The target is the EKC/KEOPS complex subunit TPRKB from a mollusc: MAAKTINNEIYPDSTITLALFRDVDNTKEIRQCVMDGQFEAAILKSSMIVDPFQVVIAANKAVHQSRVTKTMTKNVHTEILYNLSPTKNISDSFRKFGAGDNDTSVFIAIIDDADHKTFNIVKKTVNGKLVDVNEVSELTDLVAVKKIYKLTDEEMKRSPLDSIVTRIAAKDIMTV

The starting binder is: MKKTLLQIIREVVAEGARRGLSYEEEKALFLREVRENLGPEAVRAMDRAFPALFSSEKQRAKELQ

The two are predicted to dock like this:
């Protein structure tokens, strides 16, 4: 399956579209397109993602924040990057969870693109292969994931996803 | 053995689907499980986190159907 678009149960007018691209040779250009405002999307570092659910929870947290509170960042897409991060440092969050210029894969998340207008632009912009989002587990850098999320050996053995979900859900206890 | 947050939300959503629970009934069940497994100090934070967890698990569960 290429792209997946799923409605939010609480905010039925909101959707999440996910896509994974491999063999990408123009990540710098893709990042520049977003920075220039040609389209709005989260361009995520695939090596930091263990399971698509990790992105779904960060995205739904961003949607909820944008609807009921305030985002910590400029918009709902940058909020996804912030929410993925275990820290409250915005710049560090973008550096660690946003795709880098030399990355050869990108995980794309698009909020409120039910008609796929943005996804079609992304697909034409990315020079790479669209693959099933579940292939991300093949791209994960578990050493980096363990380091950045500060996962214990026991958490890594039991389930990195479970521990990451907890970190994302609990991050803003004192501020949100 | 104590459940993780992900185990809790998955079990709660599955139970809600089986029993036809409302959103508020699922939330109440979730917070009870949070108290029992993660402790009472986690309840306030997970109350705030429930909308994102609920939406995410509903999406995941629908994809498996």
């Amino acid at each position: 399956m290429a792209a997946k678009t799923i409605n939010n149960e609480i905010y039925p007018d909101s959707t999440i579209t996910l896509a994974l691209f491999r063999d990408v040779d123009n990540t710098k250009e893709i990042r520049q397109c977003v920075m220039d405002g040609q389209f709005e999307a989260a361009i995520l570092k695939s090596s930091m993602i263990v399971d698509p659910f990790q992105v779904v929870i960060a995205a739904n947290k961003a949607v909820h924040q944008s609807r009921v509170t305030k985002t910590m960042t400029k918009n709902v897409h940058t909020e996804i990057l912030y929410n993925l991060s275990p820290t409250k440092n915005i710049s560090d969050s973008f550096r660690k969870f946003g795709a880098g210029d030399n990355d050869t894969s990108v995980f794309i998340a698009i909020i409120d693109d039910a008609d796929h207008k943005t996804f079609n632009i992304v697909k034409k912009t990315v020079n790479g292969k669209l693959v099933d989002v579940n292939e991300v587990s093949e791209l994960t850098d578990l050493v980096a994931v363990k380091k950045i999320y500060k996962l214990t050996d026991e958490e890594m053995k039991r389930s990195p996803l479970d521990s990451i979900v907890t970190r994302i859900a609990a991050k803003d206890i004192m501020t949100v | 053995m104590k459940k993780t947050l992900l185990q809790i939300i998955r079990e709660v959503v599955a139970e809600g689907a089986r029993r036809g629970l409302s959103y508020e009934e699922e939330k109440a069940l979730f917070l009870r499980e949070v108290r029992e497994n993660l402790g009472p100090e986690a309840v306030r934070a997970m109350d705030r986190a429930f909308p994102a967890l609920f939406s995410s698990e509903k999406q995941r569960a629908k994809e498996l159907q």

The site joins a largely hydrophobic helical surface on the target, including Phe53, Ile57 and Leu161 to Ile173, with the strand and loop from Lys4 to Ile10. The binder meets it mainly through its third helix and the start of its first. Nothing here was measured: all structures and binding effects are computed predictions.

## Trial 1: Four hydrophobic replacements

The binder edits are proline 51 to leucine, serine 56 to phenylalanine, glutamine 59 to leucine and glutamate 63 to leucine. On the target, the proline touches His64, the serine Phe53 and Ile57, and the other two Ile6. The serine and glutamine also hydrogen-bond to its Asn60.

The variant is a far poorer predicted binder, with no reliable pose. Lost hydrogen bonds or crowding may be responsible.

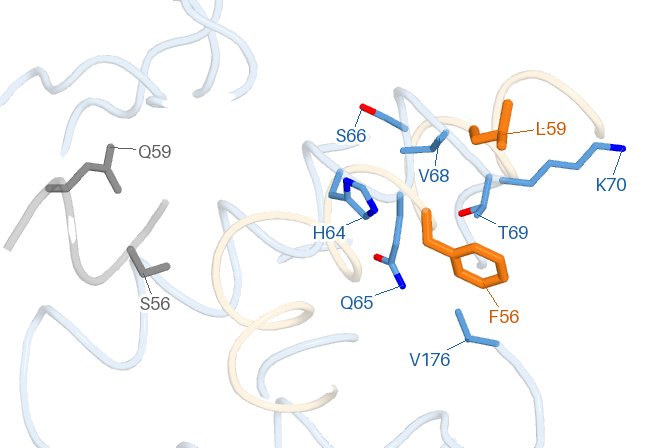
Glutamine 59 to leucine and serine 56 to phenylalanine, overlaid on the earlier pose, with old side chains gray, new ones orange and target residues, including His64, Gln65 and Val68, blue. Each close-up shows one of several predicted models, with close polar atoms joined by dashes; the text counts only contacts that most of the models share.

## Trial 2: Edits across the chain

The starting binder now takes threonine 4 to glycine, glutamate 26 to valine, serine 56 to alanine and lysine 58 to arginine. The threonine hydrogen-bonds to target Asp162, the glutamate has no steady partner, the serine sits as before, and the lysine touches target Glu9.

The modelled interaction gets stronger, making this the best design so far. Binder Arg58 forms a salt bridge with Glu9, and Ala56 keeps the hydrophobic packing without the hydrogen bond. Gly4 only grazes the target, but the backbones of binder Leu5 and Leu6 now hydrogen-bond to Asp162. These gains plausibly outweigh some lost third-helix packing.

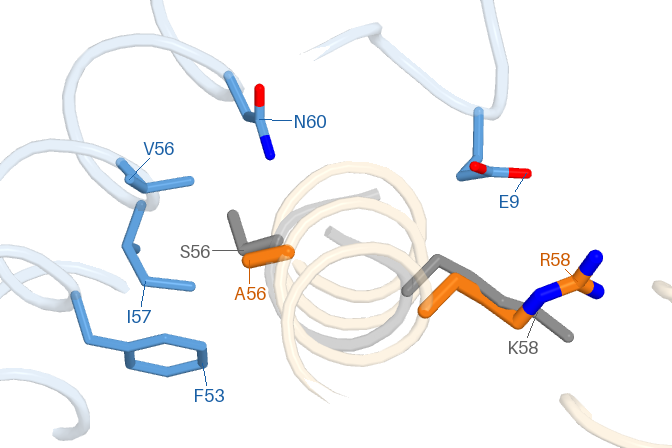
Serine 56 to alanine and lysine 58 to arginine, with target Glu9, Phe53, Ile57 and Asn60.

## Trial 3: Along the third helix

The edits are alanine 45 to glutamate, methionine 46 to glutamine, arginine 60 to glutamate and lysine 62 to leucine. The first two residues cover target Ala169, Ala170 and Ile173, the arginine touches Phe53, and the lysine pairs with Glu9.

Predicted binding falls sharply, and no convincing complex emerges. Polar groups probably suit the hydrophobic patch badly, and leucine cannot form a salt bridge.

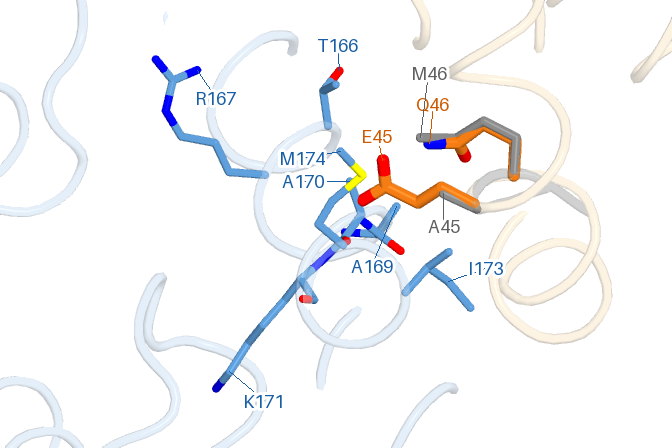
Alanine 45 to glutamate and methionine 46 to glutamine, overlaid on the earlier pose near target Ala169, Ala170 and Ile173.

## Trial 4: The helix center

Next come alanine 49 to valine, leucine 53 to methionine and alanine 56 to lysine. On the target, these residues respectively touch Ala169, brush Ile57 and Val165, and rest on Phe53 and Ile57.

The modelled interaction gets much weaker. The pose shifts: binder Met53 gains packing, but Lys56 loses Ile57, and Leu5 and Leu6 leave Val165. Added bulk may push the binder out of place.

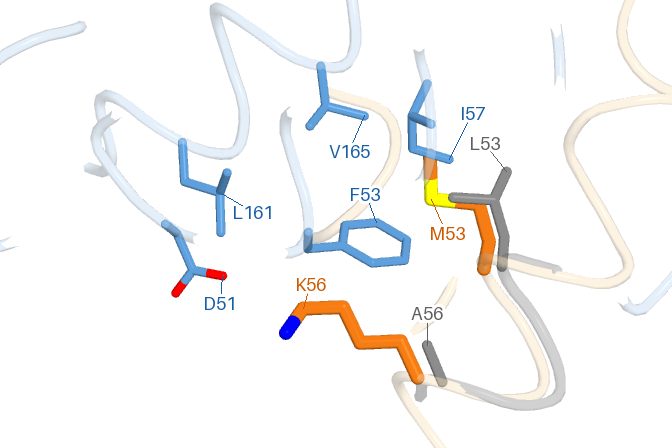
Alanine 56 to lysine and leucine 53 to methionine, with the old binder overlaid on the new pose, near target Phe53, Ile57 and Val165.

## Trial 5: Two glycines

This trial combines lysine 2 to phenylalanine, leucine 5 to glycine, phenylalanine 54 to lysine and alanine 56 to glycine. Their target partners are, in order, Arg158 (through a backbone hydrogen bond), Val165 and Thr166, Ile10, and Phe53 and Ile57.

The set is predicted to be very harmful, leaving no dependable pose. Glycine removes packing and tends to destabilize helices, which may explain it.

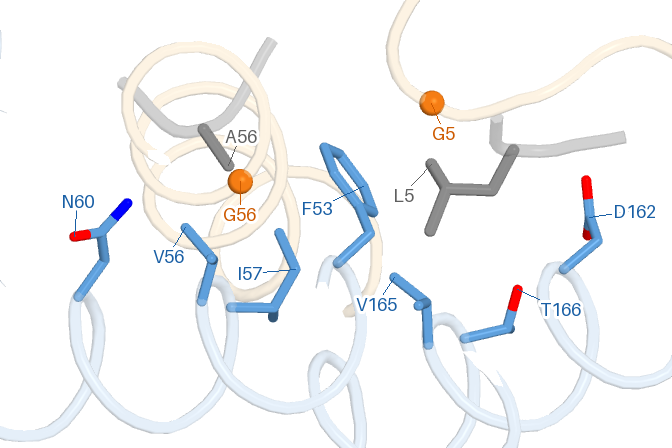
Leucine 5 to glycine and alanine 56 to glycine, overlaid on the earlier pose near target Phe53, Ile57, Val165 and Thr166.

## Trial 6: Three basic residues

The edits are lysine 3 to serine, arginine 48 to histidine and lysine 62 to phenylalanine. These residues respectively graze target Arg158, touch Ile173 and pair with Glu9.

The variant is predicted to bind far more weakly. Binder His48 still reaches Ile173, while Ser3 and Phe62 make no lasting contact. The missing salt bridge is one possible cause.

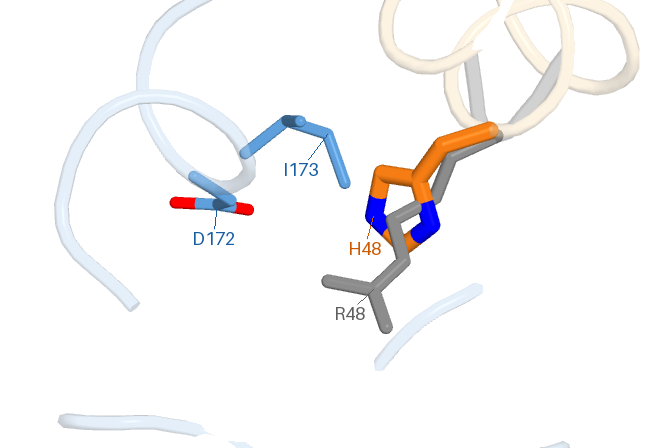
Arginine 48 to histidine, with target Asp172 and Ile173.

## Trial 7: The amino terminus and position 52

Here the edits are methionine 1 to aspartate, lysine 2 to phenylalanine, leucine 6 to glutamine and alanine 52 to arginine. The first two residues lie by target Arg158, the leucine nestles against Phe53, Leu161, Asp162 and Val165, and the alanine meets Asn60 and Lys61.

Predicted binding drops steeply, with no trustworthy pose. Glutamine likely fits the hydrophobic surroundings poorly, and arginine may crowd or repel Lys61.

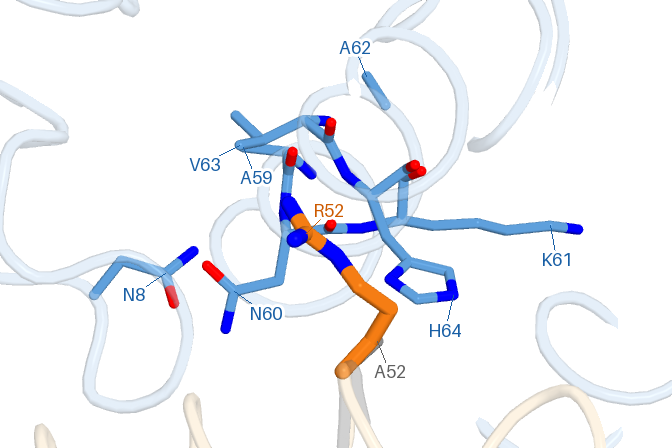
Alanine 52 to arginine, overlaid on the earlier pose near target Asn60, Lys61 and His64.

## Trial 8: Larger nonpolar residues

Leucine 5 to phenylalanine, alanine 45 to leucine and leucine 53 to phenylalanine accompany glutamate 63 to serine. The first three residues face target Val165 and Thr166, Ala170 and Ile173, and, lightly, Ile57 and Val165. The glutamate pairs with target Lys4.

This is a much poorer predicted binder, whose placement is uncertain. The larger groups may not fit, and serine gives up the charge.

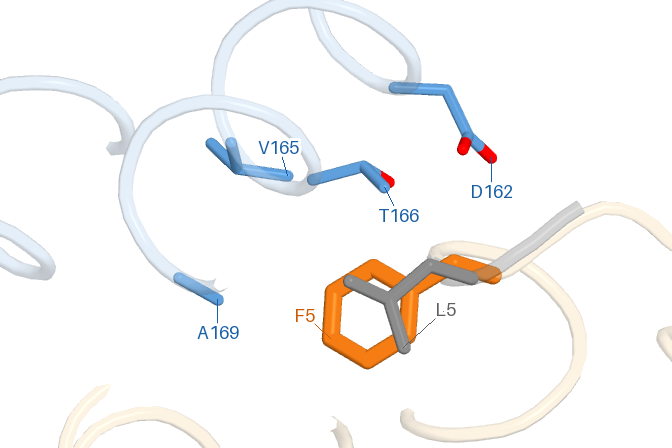
Leucine 5 to phenylalanine, with target Asp162, Val165 and Thr166.

## Trial 9: Branches and rings

The edits are leucine 6 to valine, arginine 44 to tyrosine, methionine 46 to isoleucine and arginine 58 to tryptophan. The old residues meet the target's Leu161 patch, Ile173, Ala169 and Ala170, and Glu9, respectively.

Together they are predicted to diminish binding greatly. Binder Val6 and Tyr44 keep their partners, but Ile46 only skims the alanines and Trp58 has no salt bridge. Those losses may explain the decline.

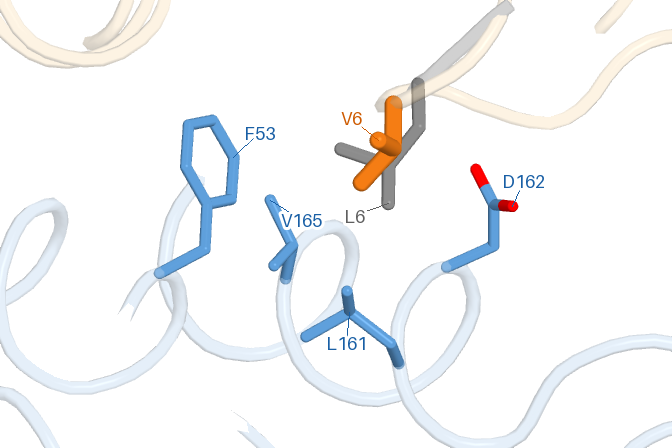
Leucine 6 to valine, with target Phe53, Leu161, Asp162 and Val165.

## Trial 10: Rearranging charge

Lysine 3 to aspartate, leucine 6 to lysine and proline 51 to histidine replace residues that graze target Arg158, cover the Leu161 patch and touch His64, respectively.

The modelled interaction weakens drastically, and no pose is credible. Burying a charge at binder position 6 is a likely cost.

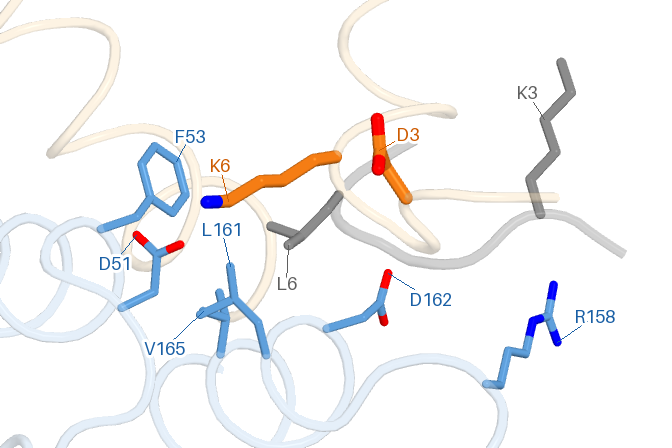
Leucine 6 to lysine and lysine 3 to aspartate, overlaid on the earlier pose near target Phe53, Arg158, Leu161 and Asp162.

## Trial 11: Either side of target Phe53

The edits are leucine 6 to phenylalanine, arginine 48 to glutamine and alanine 56 to valine. The leucine and alanine both touch target Phe53, and the arginine touches Ile173.

Much weaker binding is predicted, without a settled pose. Both Phe53 neighbors stay hydrophobic, so size or shape may be the difficulty.

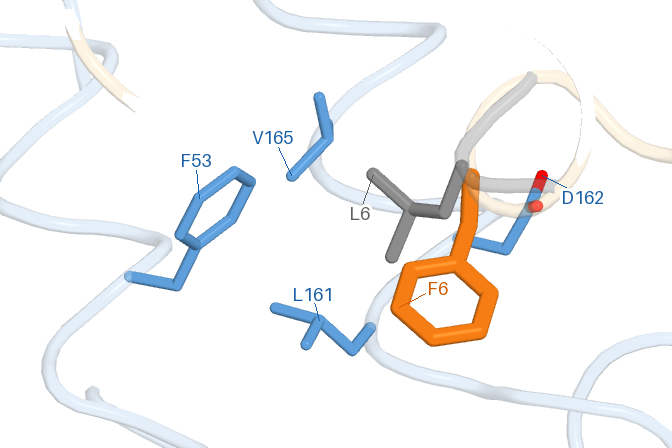
Leucine 6 to phenylalanine, overlaid on the earlier pose near target Phe53, Leu161 and Val165.

## Trial 12: A leucine and two alanines

This trial makes isoleucine 9 to leucine, glutamine 59 to alanine and leucine 64 to alanine. Only the glutamine has a steady target contact, now just with Ile6.

The variant is predicted to bind more tightly and becomes the best design so far. Binder Ala59 lightly touches target Ile6 and Asn7, Leu53 regains Ile57, and Ser55 trades a hydrogen bond to the Glu9 backbone for one to Asn60. The helix may seat better, though no single edit can be credited.

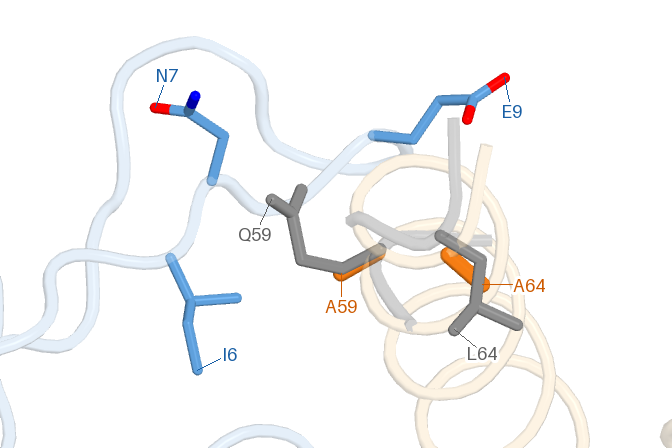
Glutamine 59 to alanine and leucine 64 to alanine, with target Ile6, Asn7 and Glu9.

## Trial 13: Four third-helix positions

The edits are alanine 45 to glutamate, methionine 46 to alanine, alanine 56 to serine and glutamate 63 to alanine. The first two residues cover the target's Ala170 patch, the third touches Phe53 and Ile57, and the last pairs with Lys4.

The result is a poorer predicted binder. Binder Glu45 keeps its packing and Ser56 restores the Asn60 hydrogen bond, but Ala46 and Ala63 lose contact, while Leu5 and Leu6 leave Val165. The losses apparently outweigh the extra bond.

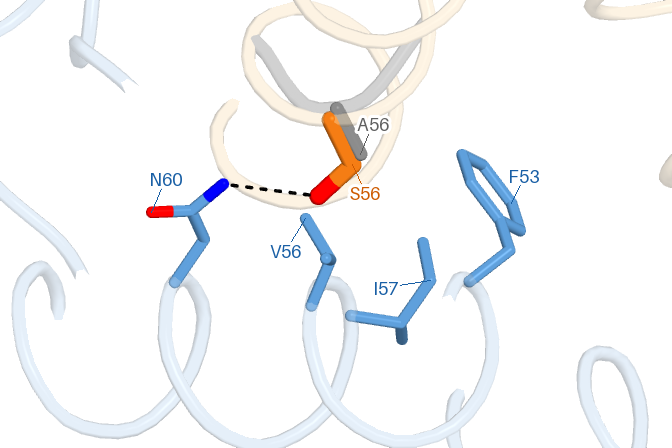
Alanine 56 to serine, with target Phe53, Ile57 and Asn60.

## Trial 14: Both ends of the binder

Leucine 5 to isoleucine, alanine 59 to phenylalanine and glutamate 63 to histidine replace residues that touch target Val165 and Thr166, brush Ile6 and Asn7, and pair with Lys4, respectively.

These edits are predicted to diminish binding severely. Binder Phe59 packs against Ile6, but Ile5 loses Thr166, His63 loses the salt bridge, and Ser55 switches from Asn60 to Asn8. The new packing seems insufficient compensation.

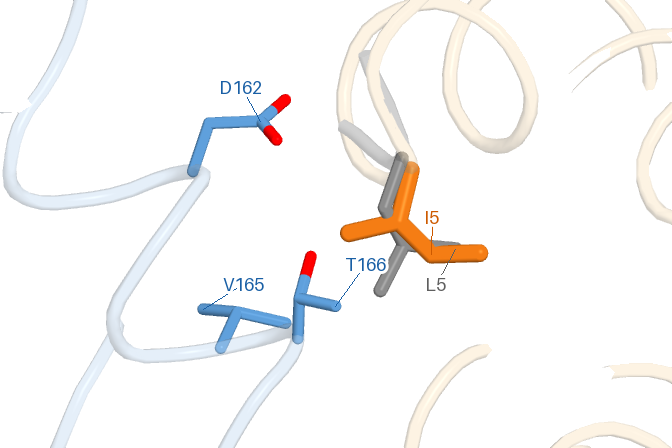
Leucine 5 to isoleucine, with target Asp162, Val165 and Thr166.

## Trial 15: Near the target loop

The edits are tyrosine 23 to glutamine, serine 55 to glutamine and alanine 56 to histidine. The tyrosine and serine touch target Ile10, the serine also bonds to Asn60, and the alanine rests on Phe53 and Ile57.

The variant is predicted to bind far more weakly and finds no clear pose. Larger side chains at binder positions 55 and 56 may obstruct close approach.

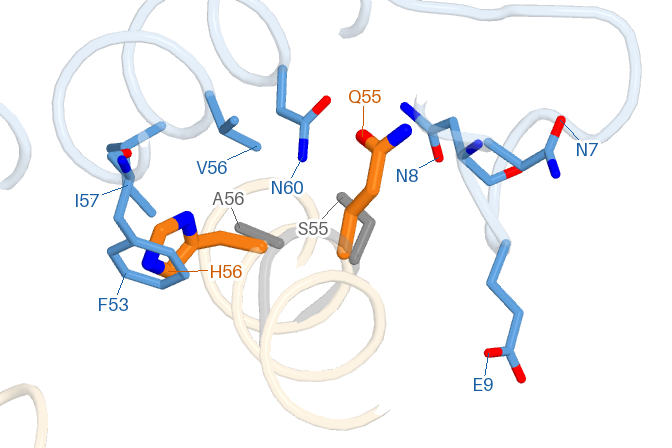
Serine 55 to glutamine and alanine 56 to histidine, overlaid on the earlier pose near target Asn8, Phe53, Ile57 and Asn60.

## What the predictions favor

The best design overall carries the edits of trials 2 and 12: MKKGLLQILREVVAEGARRGLSYEEVKALFLREVRENLGPEAVRAMDRAFPALFSAERARAKEAQ

It is a far better predicted binder than the start, with a confidently modelled interface.

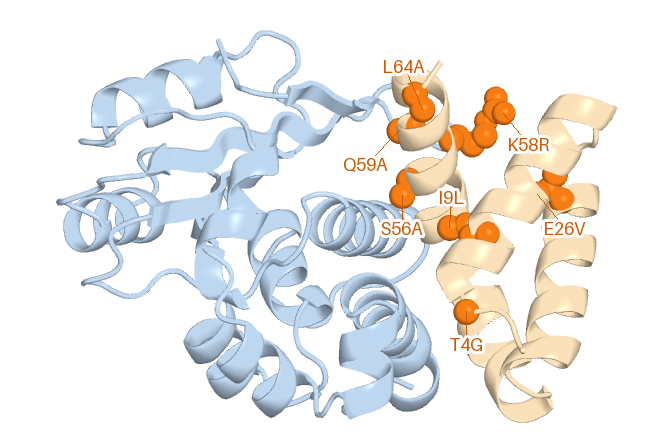
The final complex, with the target pale blue, the binder pale orange and side chains changed from the start as orange spheres.

Because edits came in groups, individual preferences remain inferences. The predictions favor leucines at binder positions 5 and 6, packed around target Val165 with their backbones bonded to Asp162. Binder Met46 and alanines 45 and 49 cover the target's Ala169 to Ile173 patch, while binder Tyr23 and Phe54 cover its Ile10.

Small residues suit the center: binder Ala52 and Ser55 beside target Asn60, and Ala56 against Phe53 and Ile57. At the edge, the predictions favor complementary charges, binder Arg58 with target Glu9 and binder Glu63 with target Lys4. They argue against bulk at binder position 56, polar replacements for Leu6, shortening Met46, and giving up salt bridges for hydrophobic contact.